# Nanobody variants against a bacterial CENP-V/GFA domain

An arginine stood out from a strand of the target, offering both a positive charge and a long side chain to pack against. The target was a bacterial CENP-V/GFA domain-containing protein, and the binder was a nanobody. All structures were predicted, and every effect on binding was computed from them rather than measured.

Target sequence: MTAKTRLSATCTCGQVALAATGAPILSAVCYCGDCRTAARQFEAAPGAPPVLSADGGVDYCLFRKDRVAITSGEVHLREHRLTEASPTRRVVAACCNTPMFLDFTRGHWLTIFRDRLPASAPPVEMGLMVKQKTGDRPCRDGLPAYPAYPAKFMIRVVLAWAGMGFRRPTLTW

Starting binder: QLQLVESGGGLVQAGGSMRLSCAASRNIDDMLVGWHRQAPGKQRELVAKIYYEFTDYADSVKGRFTISRDNTKNTVYLQMNSLKVEDTAVYYCAANDGGDSETYWGQGTQVTVSS

Co-folded model of the target and the binder:
Amino acid sequence: MTAKTRLSATCTCGQVALAATGAPILSAVCYCGDCRTAARQFEAAPGAPPVLSADGGVDYCLFRKDRVAITSGEVHLREHRLTEASPTRRVVAACCNTPMFLDFTRGHWLTIFRDRLPASAPPVEMGLMVKQKTGDRPCRDGLPAYPAYPAKFMIRVVLAWAGMGFRRPTLTW
Amino acid sequence: QLQLVESGGGLVQAGGSMRLSCAASRNIDDMLVGWHRQAPGKQRELVAKIYYEFTDYADSVKGRFTISRDNTKNTVYLQMNSLKVEDTAVYYCAANDGGDSETYWGQGTQVTVSS
Repeated sequence: MTAKTRLSATCTCGQVALAATGAPILSAVCYCGDCRTAARQFEAAPGAPPVLSADGGVDYCLFRKDRVAITSGEVHLREHRLTEASPTRRVVAACCNTPMFLDFTRGHWLTIFRDRLPASAPPVEMGLMVKQKTGDRPCRDGLPAYPAYPAKFMIRVVLAWAGMGFRRPTLTW
Repeated sequence: QLQLVESGGGLVQAGGSMRLSCAASRNIDDMLVGWHRQAPGKQRELVAKIYYEFTDYADSVKGRFTISRDNTKNTVYLQMNSLKVEDTAVYYCAANDGGDSETYWGQGTQVTVSS
């Protein structure tokens, strides 16, 4: 439907920007091992911003792929994959070594690092993959946290897909 | 399903101005629209793009070119000022969904800048 809300996700130096329109599918913190491993790799780059939260998770906002556009700086984007065969592209703004988004190439959504979005972005509403969480810090107070992906997460993902006519667009730059 | 028709090209003297128009066959309010150009023997390059209020420009045209849109006419414009001979090219309009699922191209309009 009409997408009045527009959010700009930017890298730390401001050269790379994405625009997301409409409400996100959801906002979540993920505690899975892949997210943690990738975050540590990103943080090792010179001048890179923090990626892991104090509790060992990574905060994301999920948007329909058909509602995201790269509005500036695509020449600076570089792909990172945890393995050569991984279907997930983890995309970094090389100008300042800022991770921008994950693109699961078989999915219909784009996963934007919440730290790239303005403070007006929807707050994290659930914790995911708690069964893989490490470290001593507990999950956040008042935040529903799930061992894996709960039904409400799956329902929102499927409903968003239905709203796209079950298309899976390819994001290219 | 979407048709784009460029107009406004032609011959102009260096230092002059020209406005290109890209008329769409349907509403393009929620699409990323860009102007690209291809000079003889060169690769096609992005010149300017617009998505809602967000605009971006190639370094070679910043300060001289302005992209804008009139959603009531389904039309995107490229205002080109302070034209240089190196701006000579065929200019193409392109539009796609925000997710880049399909890119639609116009036929192009020739811009020739004489010294």

The starting binder made most of its contacts through CDR2, its second complementarity-determining region. Its Y51, Y52 and F54 covered the target's strands, while its E53 and K49 paired with target R6 and E74, respectively. CDR3 reached the loops around target K65 and P169. Each candidate was built from and compared with the template, meaning the best design so far.

## The strand face and neighbouring loops

Candidate 1 mutation: F to S at position 54 | predicted binding: greatly weakened relative to the template. Binder F54 had rested against target S8, A19 and T71, and with serine no reliable complex emerged. The small polar side chain probably could not cover that patch.

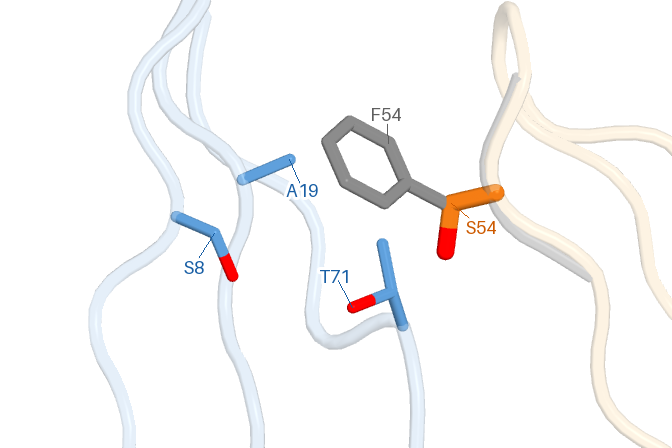
F to S at position 54, overlaid on the earlier pose, with the old side chain gray, the new one orange and target S8, A19 and T71 blue. These views use one predicted model apiece and draw its polar contacts as dashes; some don't hold up in repeat predictions, and the text doesn't count them.

Candidate 2 combined Y to F at position 52, E to D at position 53 and D to Y at position 100, and was predicted to bind about as tightly as the template. Binder F52 still lay against target R6 and T21, and D53 kept the salt bridge to R6. Binder Y100, like the aspartate before it, only grazed target T170. These mutations were not kept.

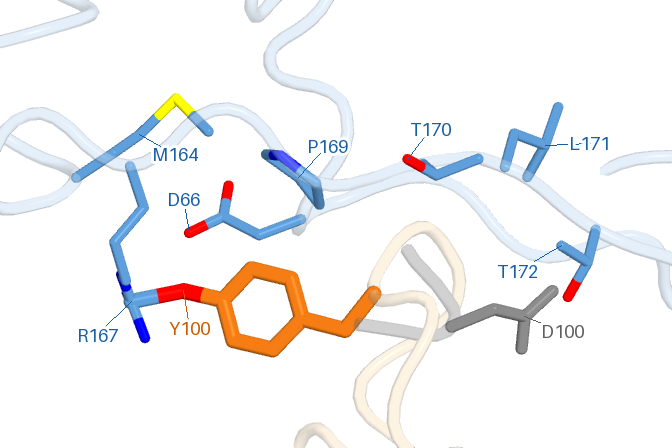
D to Y at position 100, near target D66, R167, P169, T170 and T172.

As a result of D to H at position 100, predicted affinity increased in candidate 3. The aspartate had only brushed target T170 and T172. Histidine hydrogen-bonded to the backbones of target K65, V68 and T170 and packed against K65, D66, P169 and L171. Elsewhere, binder G99 gained a backbone hydrogen bond to target T172, while binder S101 left target P169. Bridging the two target loops plausibly explained the gain, and this candidate became the template.

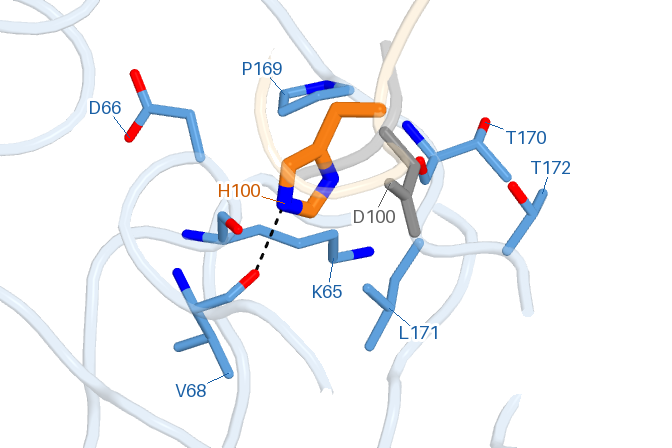
D to H at position 100, among target K65, D66, V68, P169, T170 and L171.

## CDR2 along the strands

Candidate 4 mutation: D to N at position 56 | predicted binding: weakened relative to the template. Binder D56 had touched target S72 while sitting near the like charge of target E74. Asparagine kept the contact and removed the apparent repulsion, so the contacts did not explain the loss.

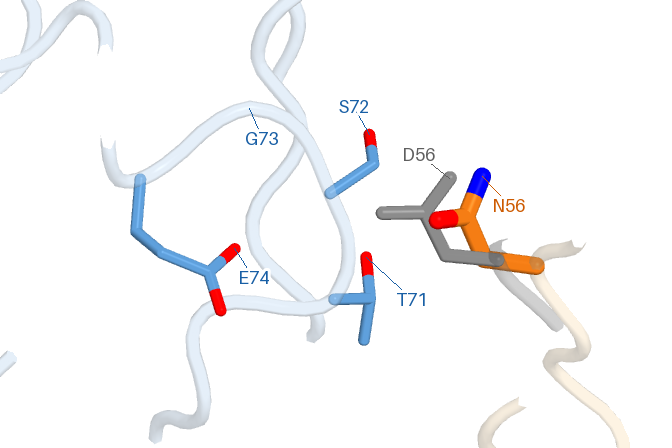
D to N at position 56, beside target T71, S72, G73 and E74.

In candidate 5, Y to L at position 52 left the binder predicted to bind far less tightly. The tyrosine had lain against target R6 and T21, whereas the leucine variant could not be placed with confidence. A branched side chain may have been a poor substitute for a flat ring beside arginine.

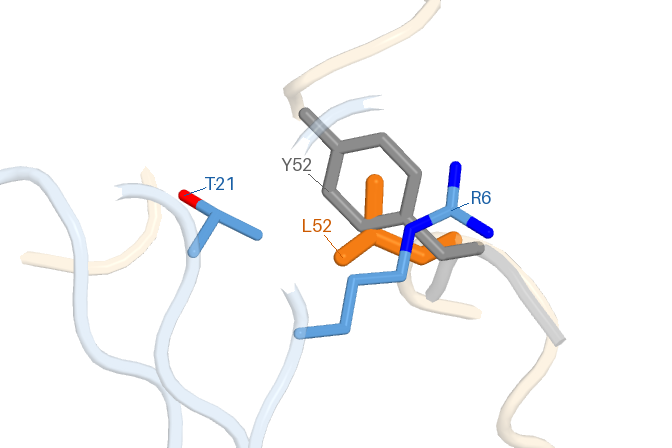
Y to L at position 52, with target R6 and T21.

With F to Q at position 54, computed affinity fell sharply in candidate 6. The ring that had covered target S8, A19 and T71 was gone, and the binding mode became uncertain. Glutamine is longer than serine, but apparently it could not replace a broad nonpolar face either.

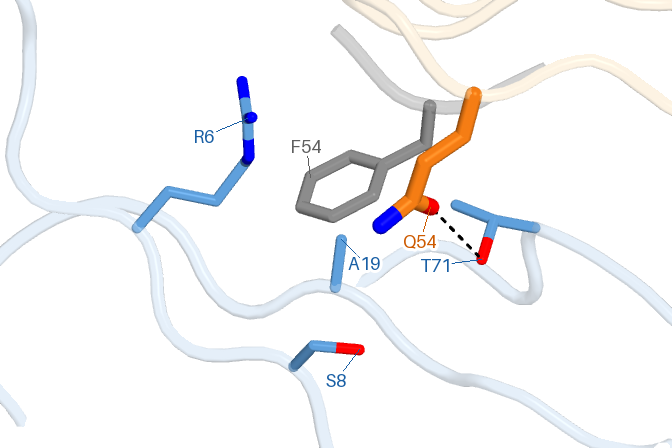
F to Q at position 54, facing target R6, S8, A19 and T71.

Candidate 7 mutation: E to A at position 53 | predicted binding: greatly weakened. Binder E53 had both packed against target R6 and formed a salt bridge with it, and alanine gave no dependable pose. Since aspartate had been tolerated in candidate 2, the negative charge seemed to matter more than the exact length.

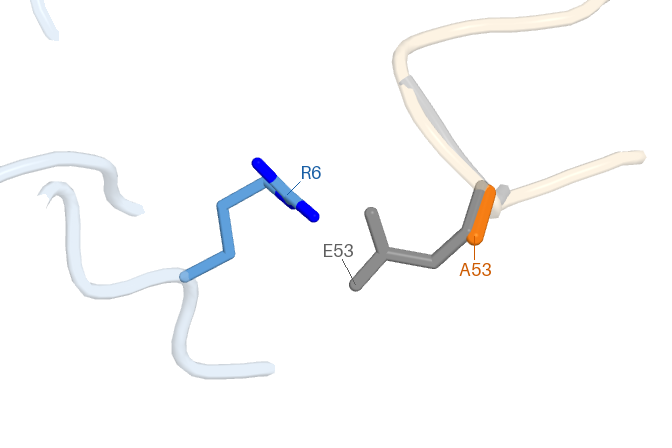
E to A at position 53, opposite target R6.

Candidate 8, with Y to N at position 52, was expected to hold the target much less tightly. No convincing complex was found once the ring against target R6 and T21 was removed. A small polar group evidently served no better than leucine.

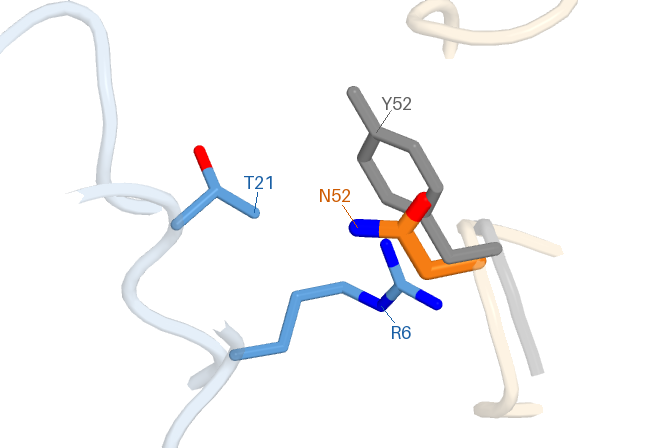
Y to N at position 52, overlaid on the earlier pose beside target R6 and T21.

## Along the target segment from K65 to E74

As a result of G to R at position 98, modelled affinity rose in candidate 9. Glycine had scarcely reached target V68, A69 and L171. Arginine packed against target D66 and A69 and hydrogen-bonded to the V68 backbone, probably filling unused space. Binder H100 lost its contacts with target K65 but met R167. Binder S101 gained a hydrogen bond to the target T170 backbone, and binder G99 lost its bond to T172. This became the template, carrying R98 and H100.

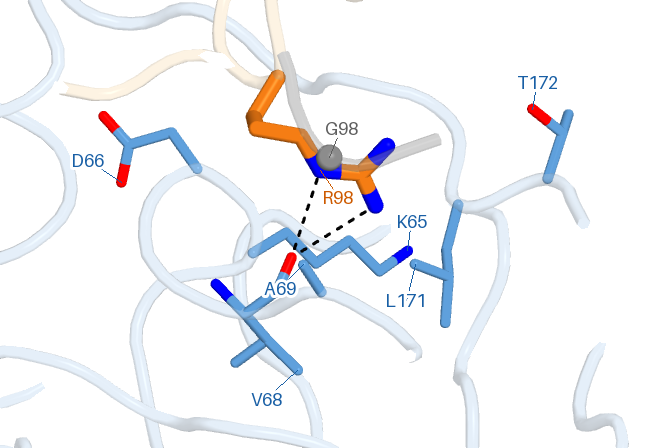
G to R at position 98, with the old binder overlaid on the new pose near target D66, V68 and A69.

Candidate 10 mutation: K to R at position 49 | predicted binding: much weaker than the template. Arginine preserved the salt bridge to target E74 but lost lysine's hydrogen bond to the I70 backbone and its packing against T71. Charge alone appeared insufficient, perhaps because the broader guanidinium group fitted poorly.

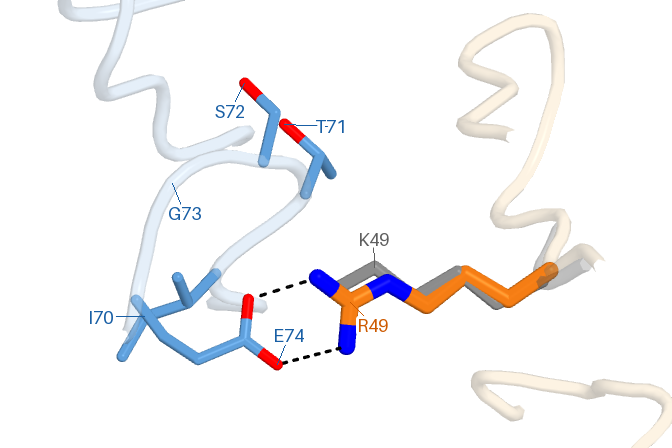
K to R at position 49, alongside target I70, T71 and E74.

In candidate 11, Y to K at position 52 left predicted binding far weaker. Tyrosine's contacts with target R6 and T21 gave way to an unresolved pose. The missing ring was again the likely cause, possibly compounded by a positive charge beside R6.

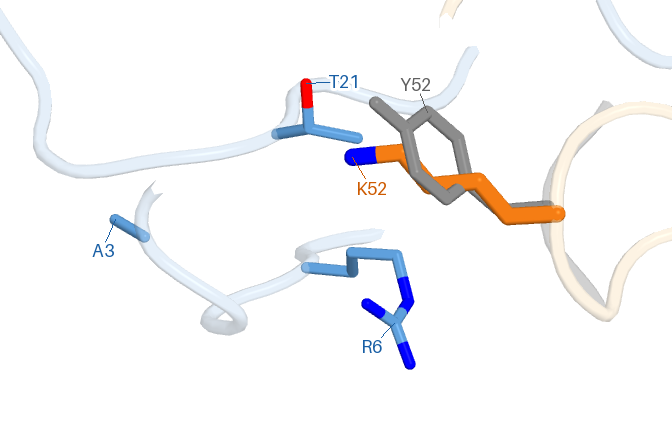
Y to K at position 52, overlaid on the earlier pose with target A3, R6 and T21.

## CDR2 and CDR3 across the site

With E to D at position 53, F to Q at position 54 and R to L at position 98, predicted affinity decreased in candidate 12. Binder D53 retained the salt bridge to target R6 but not the packing. Q54 touched only target T71, where phenylalanine had also reached R6, S8 and A19. L98 still met target D66 and A69 but lost the V68 hydrogen bond, and binder S101 gained packing against target T170. No single mutation could be blamed, and it was unclear why the loss was milder than with Q54 alone.

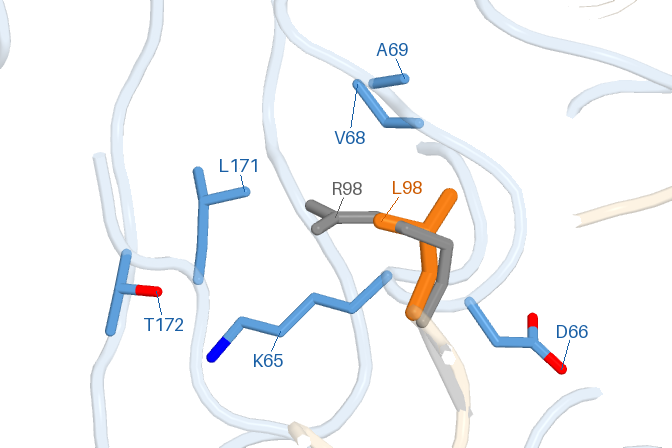
R to L at position 98, near target D66, V68 and A69.

Candidate 13 mutations: Y to M at position 51, R to Y at position 98 and S to L at position 101 | predicted binding: greatly weakened. Binder Y51 had covered target A19, T21, A69 and T71, while R98 and S101 had bonded to the backbones of target V68 and T170, respectively. The variant had no trustworthy pose, and the three effects could not be separated.

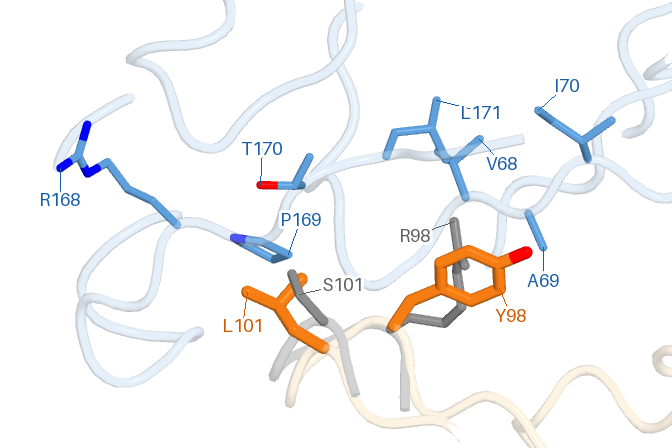
R to Y at position 98 and S to L at position 101, with target V68, A69, P169 and T170.

Candidate 14, with K to H at position 49, was predicted to bind far less tightly. Lysine had engaged target I70, T71 and E74, but the histidine variant could not be placed reliably. Shorter and mostly neutral, histidine probably lacked the reach and compact charged tip that suited this spot.

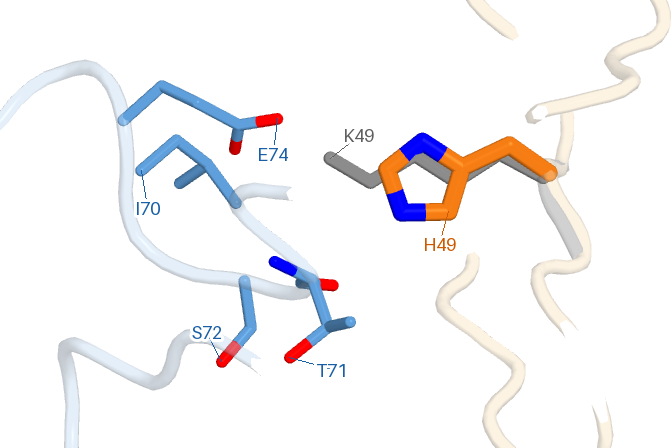
K to H at position 49, overlaid on the earlier pose beside target I70, T71 and E74.

After G to Q at position 99, computed affinity roughly held in candidate 15. Glycine had skimmed target D66, R167 and P169, whereas glutamine packed against D66. Binder R98 gained hydrogen bonds to the target K65 and T170 backbones, and binder S101 met target P169, but binder F54 lost contact with target R6. The added contacts brought no clear benefit, so the template stayed.

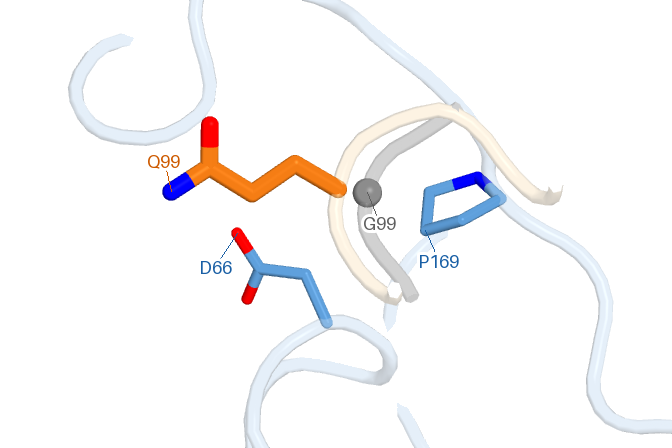
G to Q at position 99, with target D66 and P169.

Candidate 16 mutations: F to W at position 54, D to T at position 56 and S to T at position 101 | predicted binding: far weaker than the template. The original residues had contacted the target's A19 patch, S72 and the T170 backbone, respectively, and their replacements gave no credible complex. Tryptophan may have been too bulky, though either threonine could also have contributed.

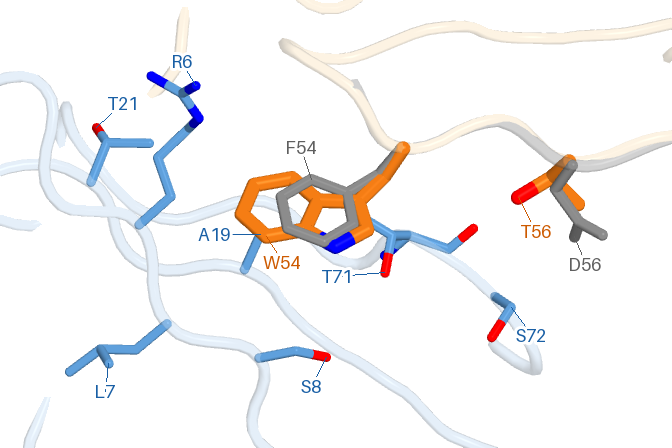
F to W at position 54 and D to T at position 56, overlaid on the earlier pose near target R6, S8, A19, T71 and S72.

In candidate 17, Y to W at position 51, R to K at position 98 and H to T at position 100 left the binder predicted to bind more tightly. W51 kept contact with target A19, T21 and A69, gave up T71 and reached R67 and V68. K98 reproduced arginine's contacts with target D66, V68 and A69. T100 packed against target R167 without the hydrogen bond that histidine had made to it in the template, and binder F54 lost target S8. The wider ring at position 51 was a plausible source of the gain, but no candidate isolated it. All three mutations were kept.

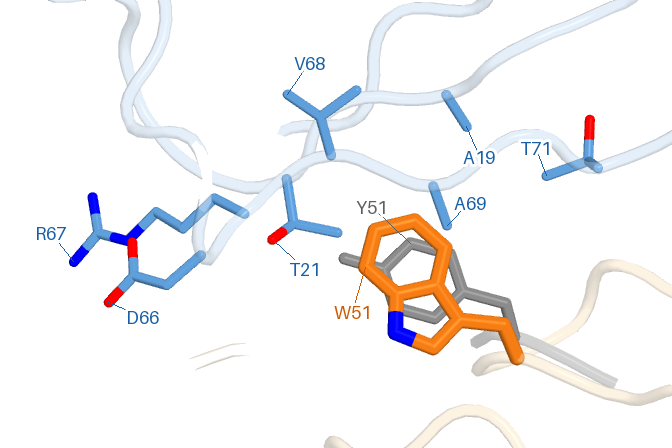
Y to W at position 51, against target A19, T21, R67, V68, A69 and T71.

## The whole interface

Candidate 17 was the best design overall, with a confidently modelled interface and predicted binding far better than at the start. It differed from the starting binder at W51, K98 and T100.

Final binder: QLQLVESGGGLVQAGGSMRLSCAASRNIDDMLVGWHRQAPGKQRELVAKIWYEFTDYADSVKGRFTISRDNTKNTVYLQMNSLKVEDTAVYYCAANDKGTSETYWGQGTQVTVSS

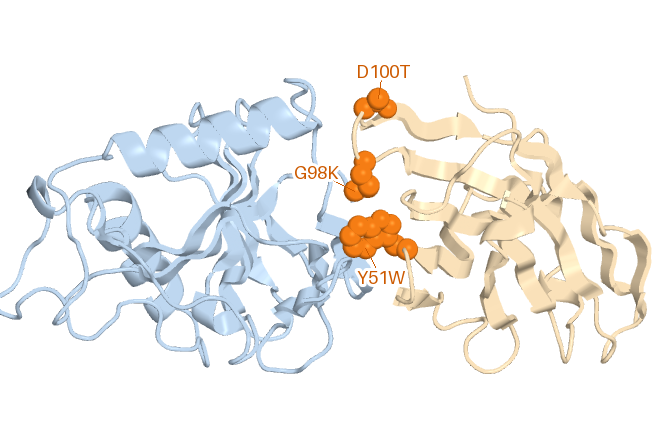
The final complex, with the target pale blue, the binder pale orange and the side chains that differ from the start as orange spheres.

The predictions favored an aromatic CDR2 across the target's strands: tryptophan or tyrosine at binder position 51, tyrosine or phenylalanine at 52, and phenylalanine at 54. Around those rings they favored an acid at 53 for target R6, lysine at 49 for target I70 and E74, and aspartate over asparagine at 56. In CDR3, the better designs had a long basic side chain at 98 bonding to the target V68 backbone, histidine or threonine at 100 against the target's loops, and serine retained at 101. The changes to avoid, by these predictions, were removing a ring at 52 or 54, removing the charge at 53, and replacing K49, even with arginine.